# Antibody side chains against a plant proteinase inhibitor

The target is a proteinase inhibitor from the plant order Ranunculales, or possibly one domain of it. The site in question consists mostly of loops, with a small contribution from strands.

Target sequence: MGYPPCKSIGCDITKASWPELVGKPGAQAKATIEREAPGVRAIIILKTDPYIQDFCCNRVWVFVNPDSRKTVAWAPKIG

Starting antibody Fv: VH: QVQLVQSGAEVKKPGASVKVSCKAFGYDDDPYSIHWVRQAPGQGLEWVGWIQMHHGATNYAQKFQGRVTMTRDTSISTAYMELSRLRSDDTAVYYCARHDRPAPYLDIWGQGTMVTVSS VL: DIQMTQSPSSVSASVGDRVTIACRASESIGYNLNWYQQRPGKAPQLLIYAAKNLHSGVPSRFSGSGSGTDFTLTINSLQPEDFATYYCQQLYKTPYTFGGGTKLEIK

Co-folded model of the target and the binder:
Amino acid sequence: MGYPPCKSIGCDITKASWPELVGKPGAQAKATIEREAPGVRAIIILKTDPYIQDFCCNRVWVFVNPDSRKTVAWAPKIG
Amino acid sequence: QVQLVQSGAEVKKPGASVKVSCKAFGYDDDPYSIHWVRQAPGQGLEWVGWIQMHHGATNYAQKFQGRVTMTRDTSISTAYMELSRLRSDDTAVYYCARHDRPAPYLDIWGQGTMVTVSS
Amino acid sequence: DIQMTQSPSSVSASVGDRVTIACRASESIGYNLNWYQQRPGKAPQLLIYAAKNLHSGVPSRFSGSGSGTDFTLTINSLQPEDFATYYCQQLYKTPYTFGGGTKLEIK
């Protein structure tokens, strides 16, 4: 599996936030983000797990609730 | 608008501990971290560490490992930095700074807390 | 740890001058470099992030350039409020180290 490397600049960002995905299953949210923003990698992470403190204009963290539903906890955003 | 307000100045003896608070005000439901940065009088900025507010994970500069503890109370949006076994070269202004997860920078800084360690 | 080296450590200049400040990282940090301004008795304030991007509200006379190990902050047409100390910081990997600072003084 080849993921694009982190880009700190030079992305063509037309959509940077997905507030409509809060409460959706994480896997569905990941698929939606990657479809709507080609070249963006969406990474599912539990909202209780630490995350990397860098910025990538081609990445979206999808924070999910740690329960069995794995629903999106906060609006996904580029970074 | 987010603000960071820090606890007041402290005067301590060598060997004591100090705990500085940093309270976040304003709307923000996104995850963020608080970084602690210190500045000795007349000197430059030195990074101490960070705490991620939503899960309490920390990262400390090696120089402070074993003497610094960063905690938070999410119910009052407050981060804490405790530094133990104080010595005179710990005299500094201690700043907290907010690192919002979608931003590649520390843009919101507290006003600073002077900690004086005098023998 | 990544060492950040700033030069010069101080500079004297006049209102209207153009000043450049250098920052060098001990290993490649890509674009993960920020510039801060600190006025006496105040907390640092962000000027430039990701090497070249002006933070909101920062005047256009400030600019940043560079990538990898070599970075420059440029102030065109100095104003009285620009006399302060300037710091670079890498946000590539912990510990997130600062440069030693550059004090910009009025001539």
């Amino acid at each position: 599996m080849g993921y694009p490397p982190c880009k700190s600049i030079g992305c063509d960002i037309t959509k940077a936030s997905w507030p409509e995905l809060v409460g959706k299953p994480g896997a569905q949210a990941k698929a939606t983000i990657e479809r709507e923003a080609p070249g963006v990698r969406a990474i599912i992470i539990l909202k209780t797990d630490p995350y990397i403190q860098d910025f990538c204009c081609n990445r979206v963290w999808v924070f999910v609730n740690p329960d069995s539903r794995k629903t999106v906890a906060w609006a996904p955003k580029i970074g | 608008q987010v603000q960071l307000v820090q606890s007041g100045a402290e005067v301590k003896k060598p060997g004591a501990s100090v705990k500085v608070s940093c309270k976040a005000f304003g709307y923000d439901d996104d995850p963020y971290s608080i970084h602690w940065v210190r500045q000795a009088p007349g000197q430059g900025l030195e990074w101490v560490g960070w705490i991620q507010m939503h899960h309490g994970a920390t990262n400390y500069a090696q120089k402070f490992q074993g003497r610094v503890t960063m905690t938070r109370d999410t119910s009052i949006s407050t981060a804490y930095m405790e530094l133990s076994r104080l010595r005179s070269d710990d005299t500094a202004v201690y700043y907290c700074a907010r690192h919002d997860r979608p931003a590649p920078y520390l843009d919101i800084w507290g006003q600073g807390t002077m900690v004086t360690v005098s023998s | 740890d990544i060492q950040m080296t700033q030069s010069p450590s101080s500079v004297s200049a006049s209102v209207g001058d153009r000043v450049t400040i250098a920052c060098r990282a001990s290993e490649s940090i890509g674009y993960n470099l920020n510039w801060y301004q600190q006025r006496p008795g105040k907390a640092p304030q962000l000027l430039i992030y990701a090497a070249k991007n002006l933070h909101s509200g920062v005047p256009s006379r400030f600019s940043g350039s560079g990538s990898g190990t070599d970075f420059t902050l440029t102030i065109n047409s100095l104003q009285p409020e620009d006399f302060a100390t300037y710091y670079c910081q890498q946000l590539y990997k912990t510990p997130y180290t600062f440069g030693g600072g550059t004090k910009l003084e009025i001539k």

HC and LC mark the antibody's heavy and light chains, each numbered sequentially rather than by an antibody scheme. All structures and outcomes here are computed predictions, and none comes from an assay. Each step makes a change to the incumbent, the best design so far, and is compared with it.

## The CDR-H3 loop

Q: What does HC R101→F do?

A: Computed binding stays about level, and the starting design remains the incumbent. Neither the charged nor the aromatic version has a reliably modelled position on the target, so contacts cannot explain the tie.

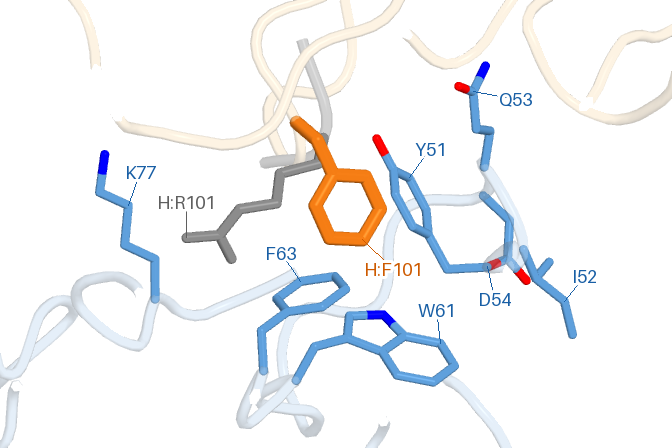
HC R101→F is shown with the old side chain gray, the new one orange, and target residues, including Y51, F63 and K77, blue. In every panel, a dashed line is a polar contact in that particular model; the discussion ignores those that don't recur across predictions.

Q: How does HC R101→L fare?

A: Computed binding goes down, so HC R101 stays. Leucine has neither arginine's charge nor phenylalanine's flat ring, but with the complex still uncertain, the cause is unclear.

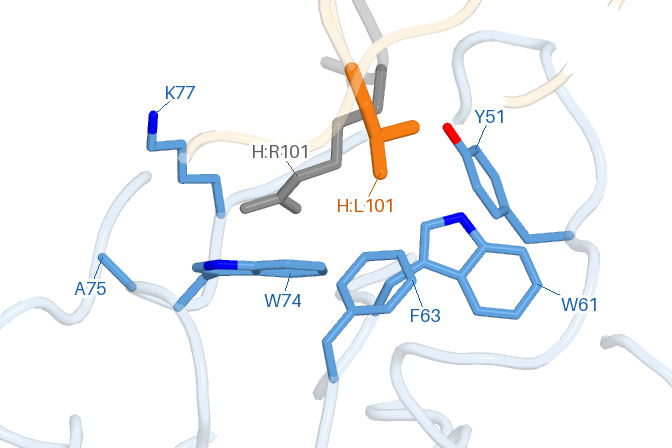
HC R101→L appears with target Y51, F63, W74 and K77.

Q: What happens next door, with HC P102→A?

A: Computed binding goes up, and this variant becomes the incumbent. The antibody now takes a well-defined position, with HC A102 against target K77. Proline restricts the backbone, so alanine may let the loop adopt a shape that fits better.

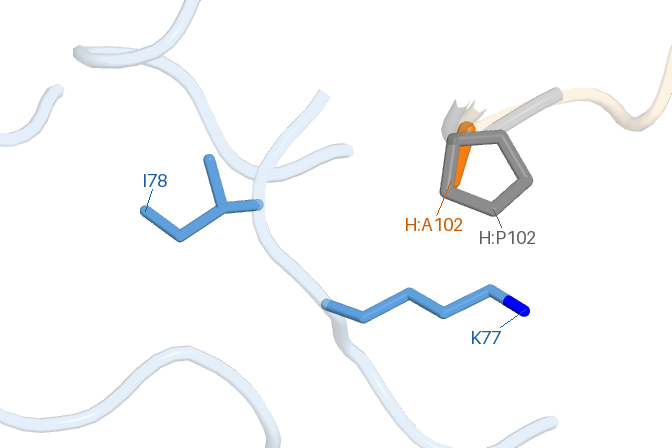
HC P102→A is drawn beside target K77 and I78.

## CDR-H2 and CDR-H1

Q: What follows from HC H55→N?

A: Up goes computed binding, and the change is carried forward. Histidine lies against target T48, D49, P50 and Y51 and hydrogen-bonds to the D49 backbone. Asparagine keeps that bond but packs only against T48, and a salt bridge from HC D100 to target K77 disappears. Lost contacts do not explain a gain, though a smaller residue may sit more comfortably beside this target loop.

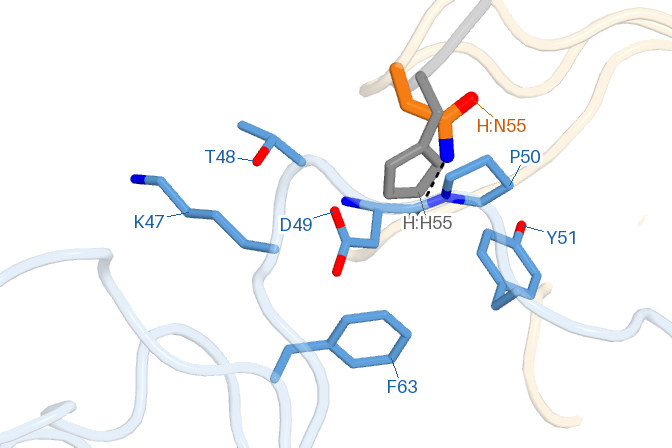
HC H55→N is shown with target K47 through Y51 and F63.

Q: What is the effect of HC Q52→R?

A: Computed binding goes down sharply, and the incumbent stands. Glutamine hydrogen-bonds to the backbone of target Y51 and rests against Y51 and Q53. With arginine, the antibody can no longer be placed reliably, perhaps because a longer, charged side chain does not fit here.

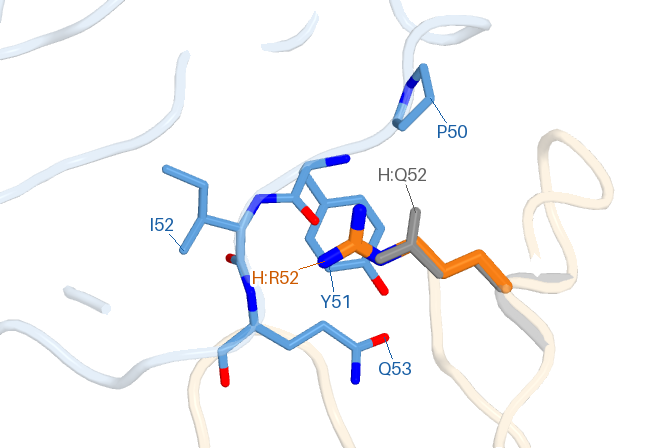
HC Q52→R is overlaid on the earlier design's pose, beside target P50, Y51 and Q53.

Q: And HC D29→L, in CDR-H1?

A: This takes computed binding far down, so aspartate stays. In the incumbent, the backbone of HC D29 hydrogen-bonds to target W74, whereas the variant yields no dependable complex. Leucine has the same backbone atoms, so the cause may be indirect, such as an altered loop shape.

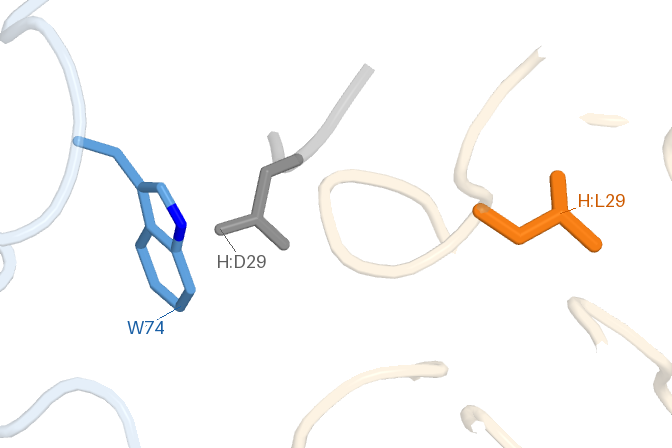
HC D29→L is superimposed on the earlier design's pose, near target W74.

Q: How does HC Q52→M compare with the incumbent?

A: Computed binding goes down, and the change is dropped. Methionine touches target P50, Y51 and Q53 but loses glutamine's bond to the Y51 backbone, while HC A57 leaves target P50. New hydrogen bonds, from HC N55 to the target T48 backbone and from HC H99 to target Q53, apparently do not make up for the missing amide.

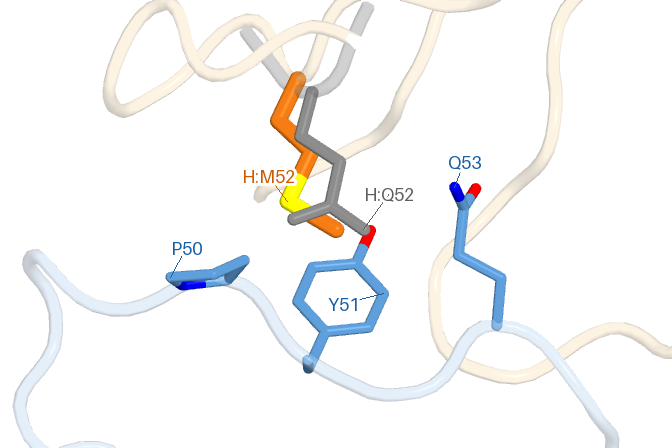
HC Q52→M appears with target P50, Y51 and Q53.

## Facing target F55, K77 and W74

Q: What does HC P104→L bring?

A: It sends computed binding down, so proline is retained. Both side chains meet target F55. HC H99 gains a hydrogen bond to target Q53 and LC Y96 gains one to its backbone, but HC Q52 stops packing there. These mixed shifts give no clear cause, though proline's rigidity may help at this point in CDR-H3.

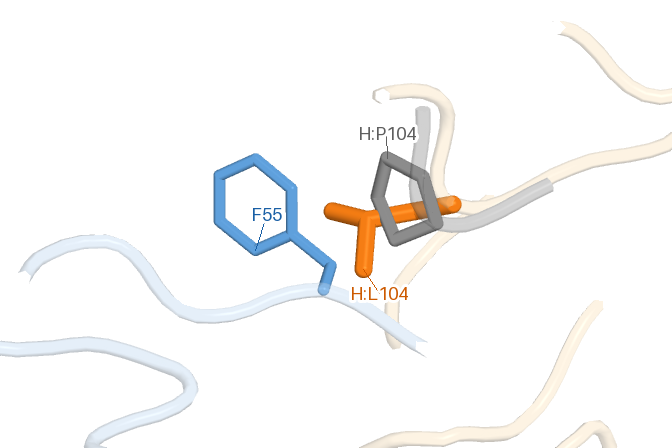
HC P104→L is drawn next to target F55.

Q: What comes of HC A102→L?

A: Computed binding goes down a long way, and alanine stays. Leucine contacts target K77 as alanine does, so the contacts leave the drop unexplained. The extra bulk may be hard to accommodate.

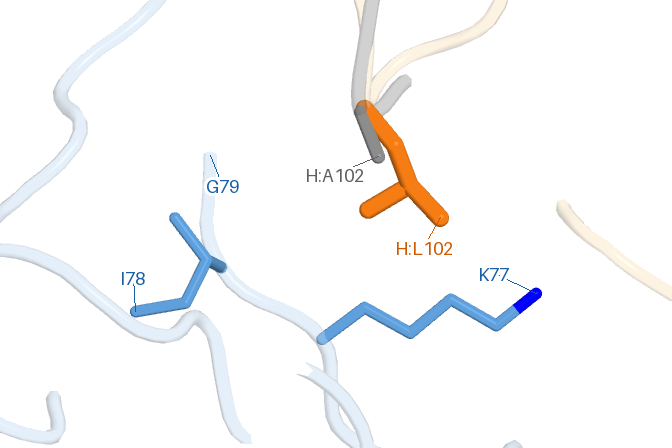
HC A102→L is shown beside target K77, I78 and G79.

Q: How does the design respond to HC D29→F?

A: Computed binding goes steeply down, leaving the incumbent in place. Where aspartate's backbone bonds to target W74, the variant has no trustworthy arrangement to inspect. Together with leucine, this suggests that large hydrophobic residues suit the position poorly.

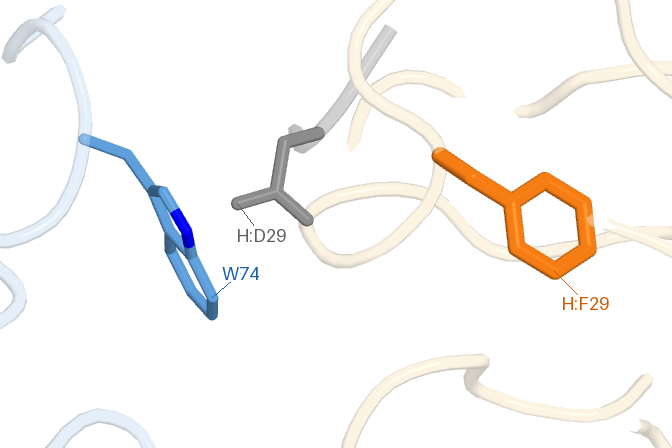
HC D29→F appears with target W74.

## CDR-H2 along the target's P50 loop

Q: What happens with HC N55→S?

A: Computed binding goes up by a wide margin, making this the incumbent. Serine gives up asparagine's contacts with target T48 and the D49 backbone and lies against P50. HC H54 now bonds to that backbone, HC Q52 also reaches target P50, and HC H99 hydrogen-bonds to target Q53. The trend from histidine through asparagine to serine suggests that a small residue lets its neighbours settle onto the target.

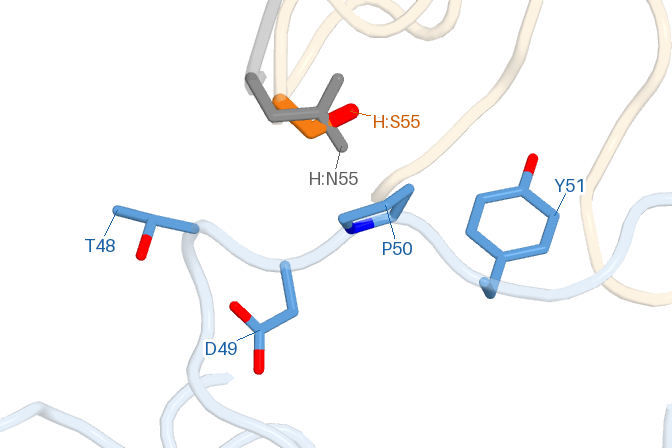
HC N55→S is drawn with target T48, D49, P50 and Y51.

Q: What about an aromatic ring, with HC Q52→Y?

A: Computed binding goes down heavily, so glutamine stays. In this incumbent it packs against target P50 and Y51 and hydrogen-bonds to Q53 and the Y51 backbone. Tyrosine bonds to the target K47 backbone instead and covers D49, P50 and Y51.

The neighbours shift too: HC H35 bonds to target Q53, HC W50 meets target P50, and HC H54 trades its bond to the target D49 backbone for contact with K47. HC D29 loses target W74. The ring seems to force a less favorable arrangement.

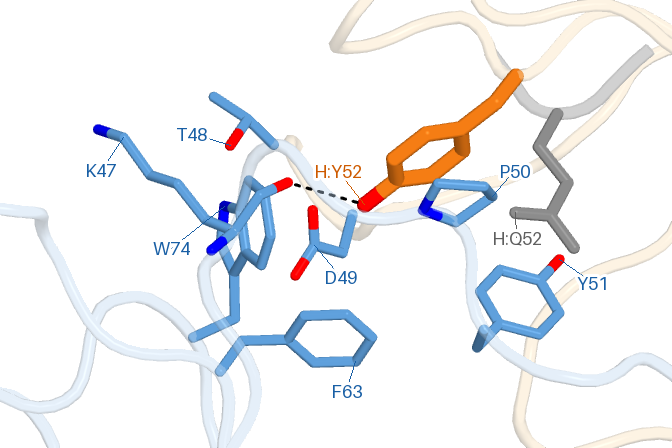
HC Q52→Y is shown with target K47 through Y51, F63 and W74.

## Around target Q53, P50 and K77

Q: What does LC Y96→L do in CDR-L3?

A: Down goes computed binding, and tyrosine is kept. Its ring rests against target Q53, while leucine makes no lasting contact, probably for lack of reach. HC D29 also loses its hydrogen bond and packing with target W74.

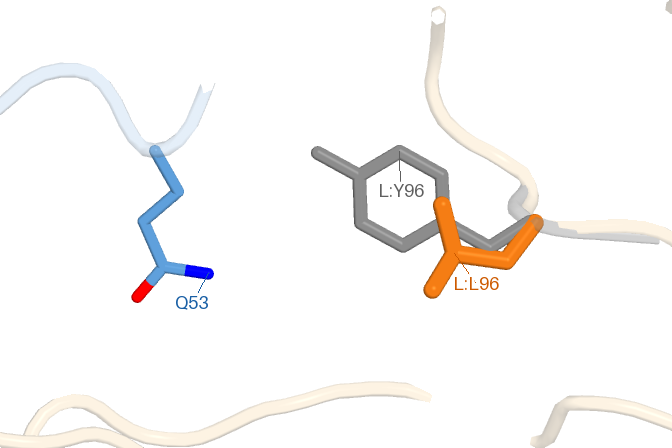
LC Y96→L appears beside target Q53.

Q: How does HC A57→L fare?

A: Computed binding goes down, and the incumbent holds. Either residue touches target P50, and HC H54 adds contact with target T48. Nothing in those contacts accounts for the decline, although crowding beside P50 is plausible.

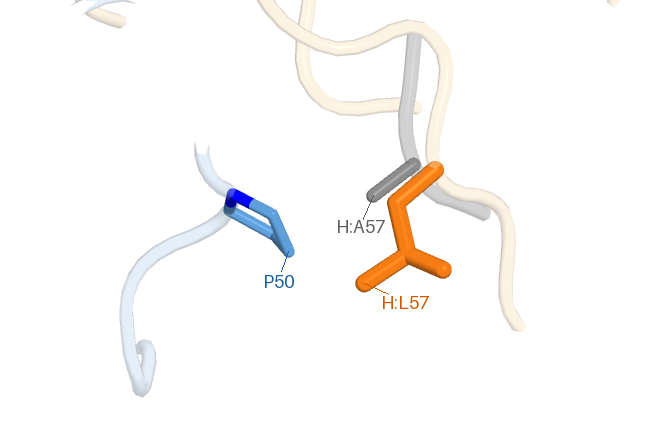
HC A57→L is drawn next to target P50.

Q: What is the result of HC A102→V?

A: With valine, computed binding goes down, so alanine remains. Valine keeps the contact with target K77 and adds G79, but HC D29 no longer bonds to or packs against target W74. As with leucine, the added bulk may disturb the fit.

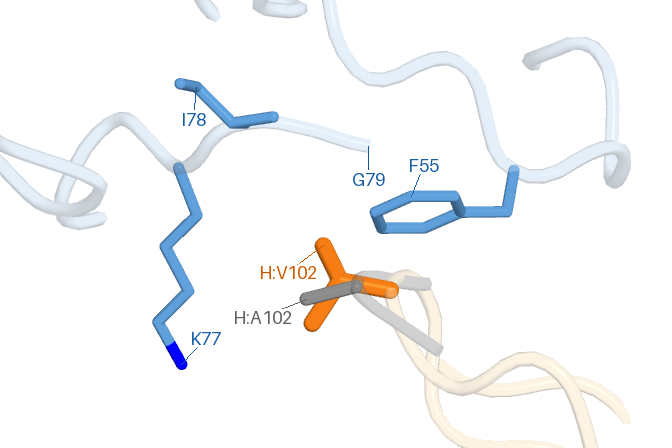
HC A102→V is shown with target F55, K77, I78 and G79.

Q: What follows from HC W50→N?

A: The change moves computed binding down and is not kept. Tryptophan lies against target Q53, while asparagine has no consistent contact. The backbones of HC H99 and D100 gain hydrogen bonds to target Q53, but HC Q52 loses its own, and HC D29 parts from target W74. The broad ring probably helps position Q53 among its partners.

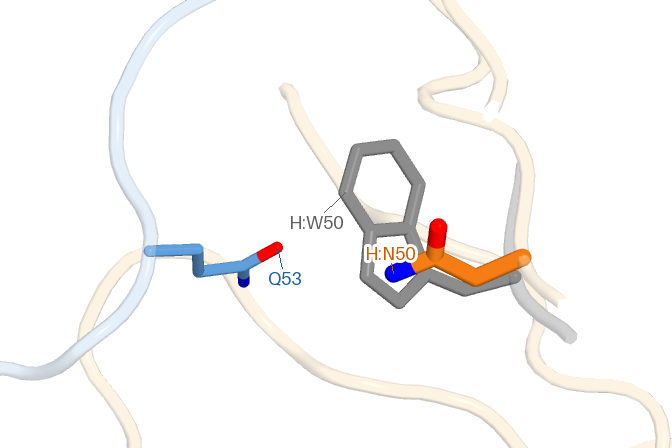
HC W50→N appears with target Q53.

## The whole interface

The best design of the series carries HC H55→S + P102→A relative to the start. Its computed binding is far higher, and its interface is modelled with confidence.

Final sequence: VH: QVQLVQSGAEVKKPGASVKVSCKAFGYDDDPYSIHWVRQAPGQGLEWVGWIQMHSGATNYAQKFQGRVTMTRDTSISTAYMELSRLRSDDTAVYYCARHDRAAPYLDIWGQGTMVTVSS VL: DIQMTQSPSSVSASVGDRVTIACRASESIGYNLNWYQQRPGKAPQLLIYAAKNLHSGVPSRFSGSGSGTDFTLTINSLQPEDFATYYCQQLYKTPYTFGGGTKLEIK

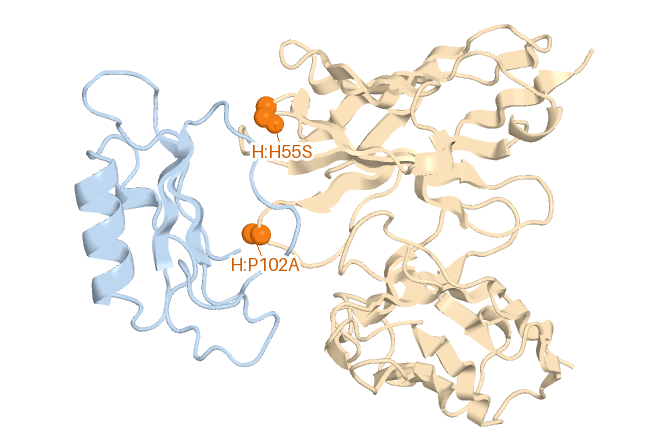
The final complex has the target in pale blue, the antibody in pale orange, and the side chains that differ from the start as orange spheres.

The predictions favor surrounding target Q53 with hydrogen-bonding partners (HC S33, Q52 and H99) and aromatic rings (HC W50 and LC Y96). Glutamine at HC 52 also bonds to the target Y51 backbone, and it outranks methionine, arginine and tyrosine. Beside target P50, small residues do best: serine at HC 55 and alanine at HC 57. HC H54 then bonds to the target D49 backbone.

The target's aromatic patch of Y51, F63 and W74 is covered jointly by HC P31, H54 and R101, with HC D29 bonding to W74. Target K77 forms a salt bridge with HC D30 and rests against HC A102, although the like charge of HC R101 is close by. HC P104 meets target F55, and LC Y31 meets target I9. Several of these positions are never varied, so their roles rest on the modelled structure alone.

The predictions weigh against large hydrophobic residues at HC 29, added bulk at HC 55, 57 or 102, and the loss of the rings at HC 50 and LC 96. They favor alanine over proline at HC 102, but proline over leucine at HC 104. Overall, they favor compact side chains where the loops approach the target, with polar groups and aromatic rings gathered around target Q53.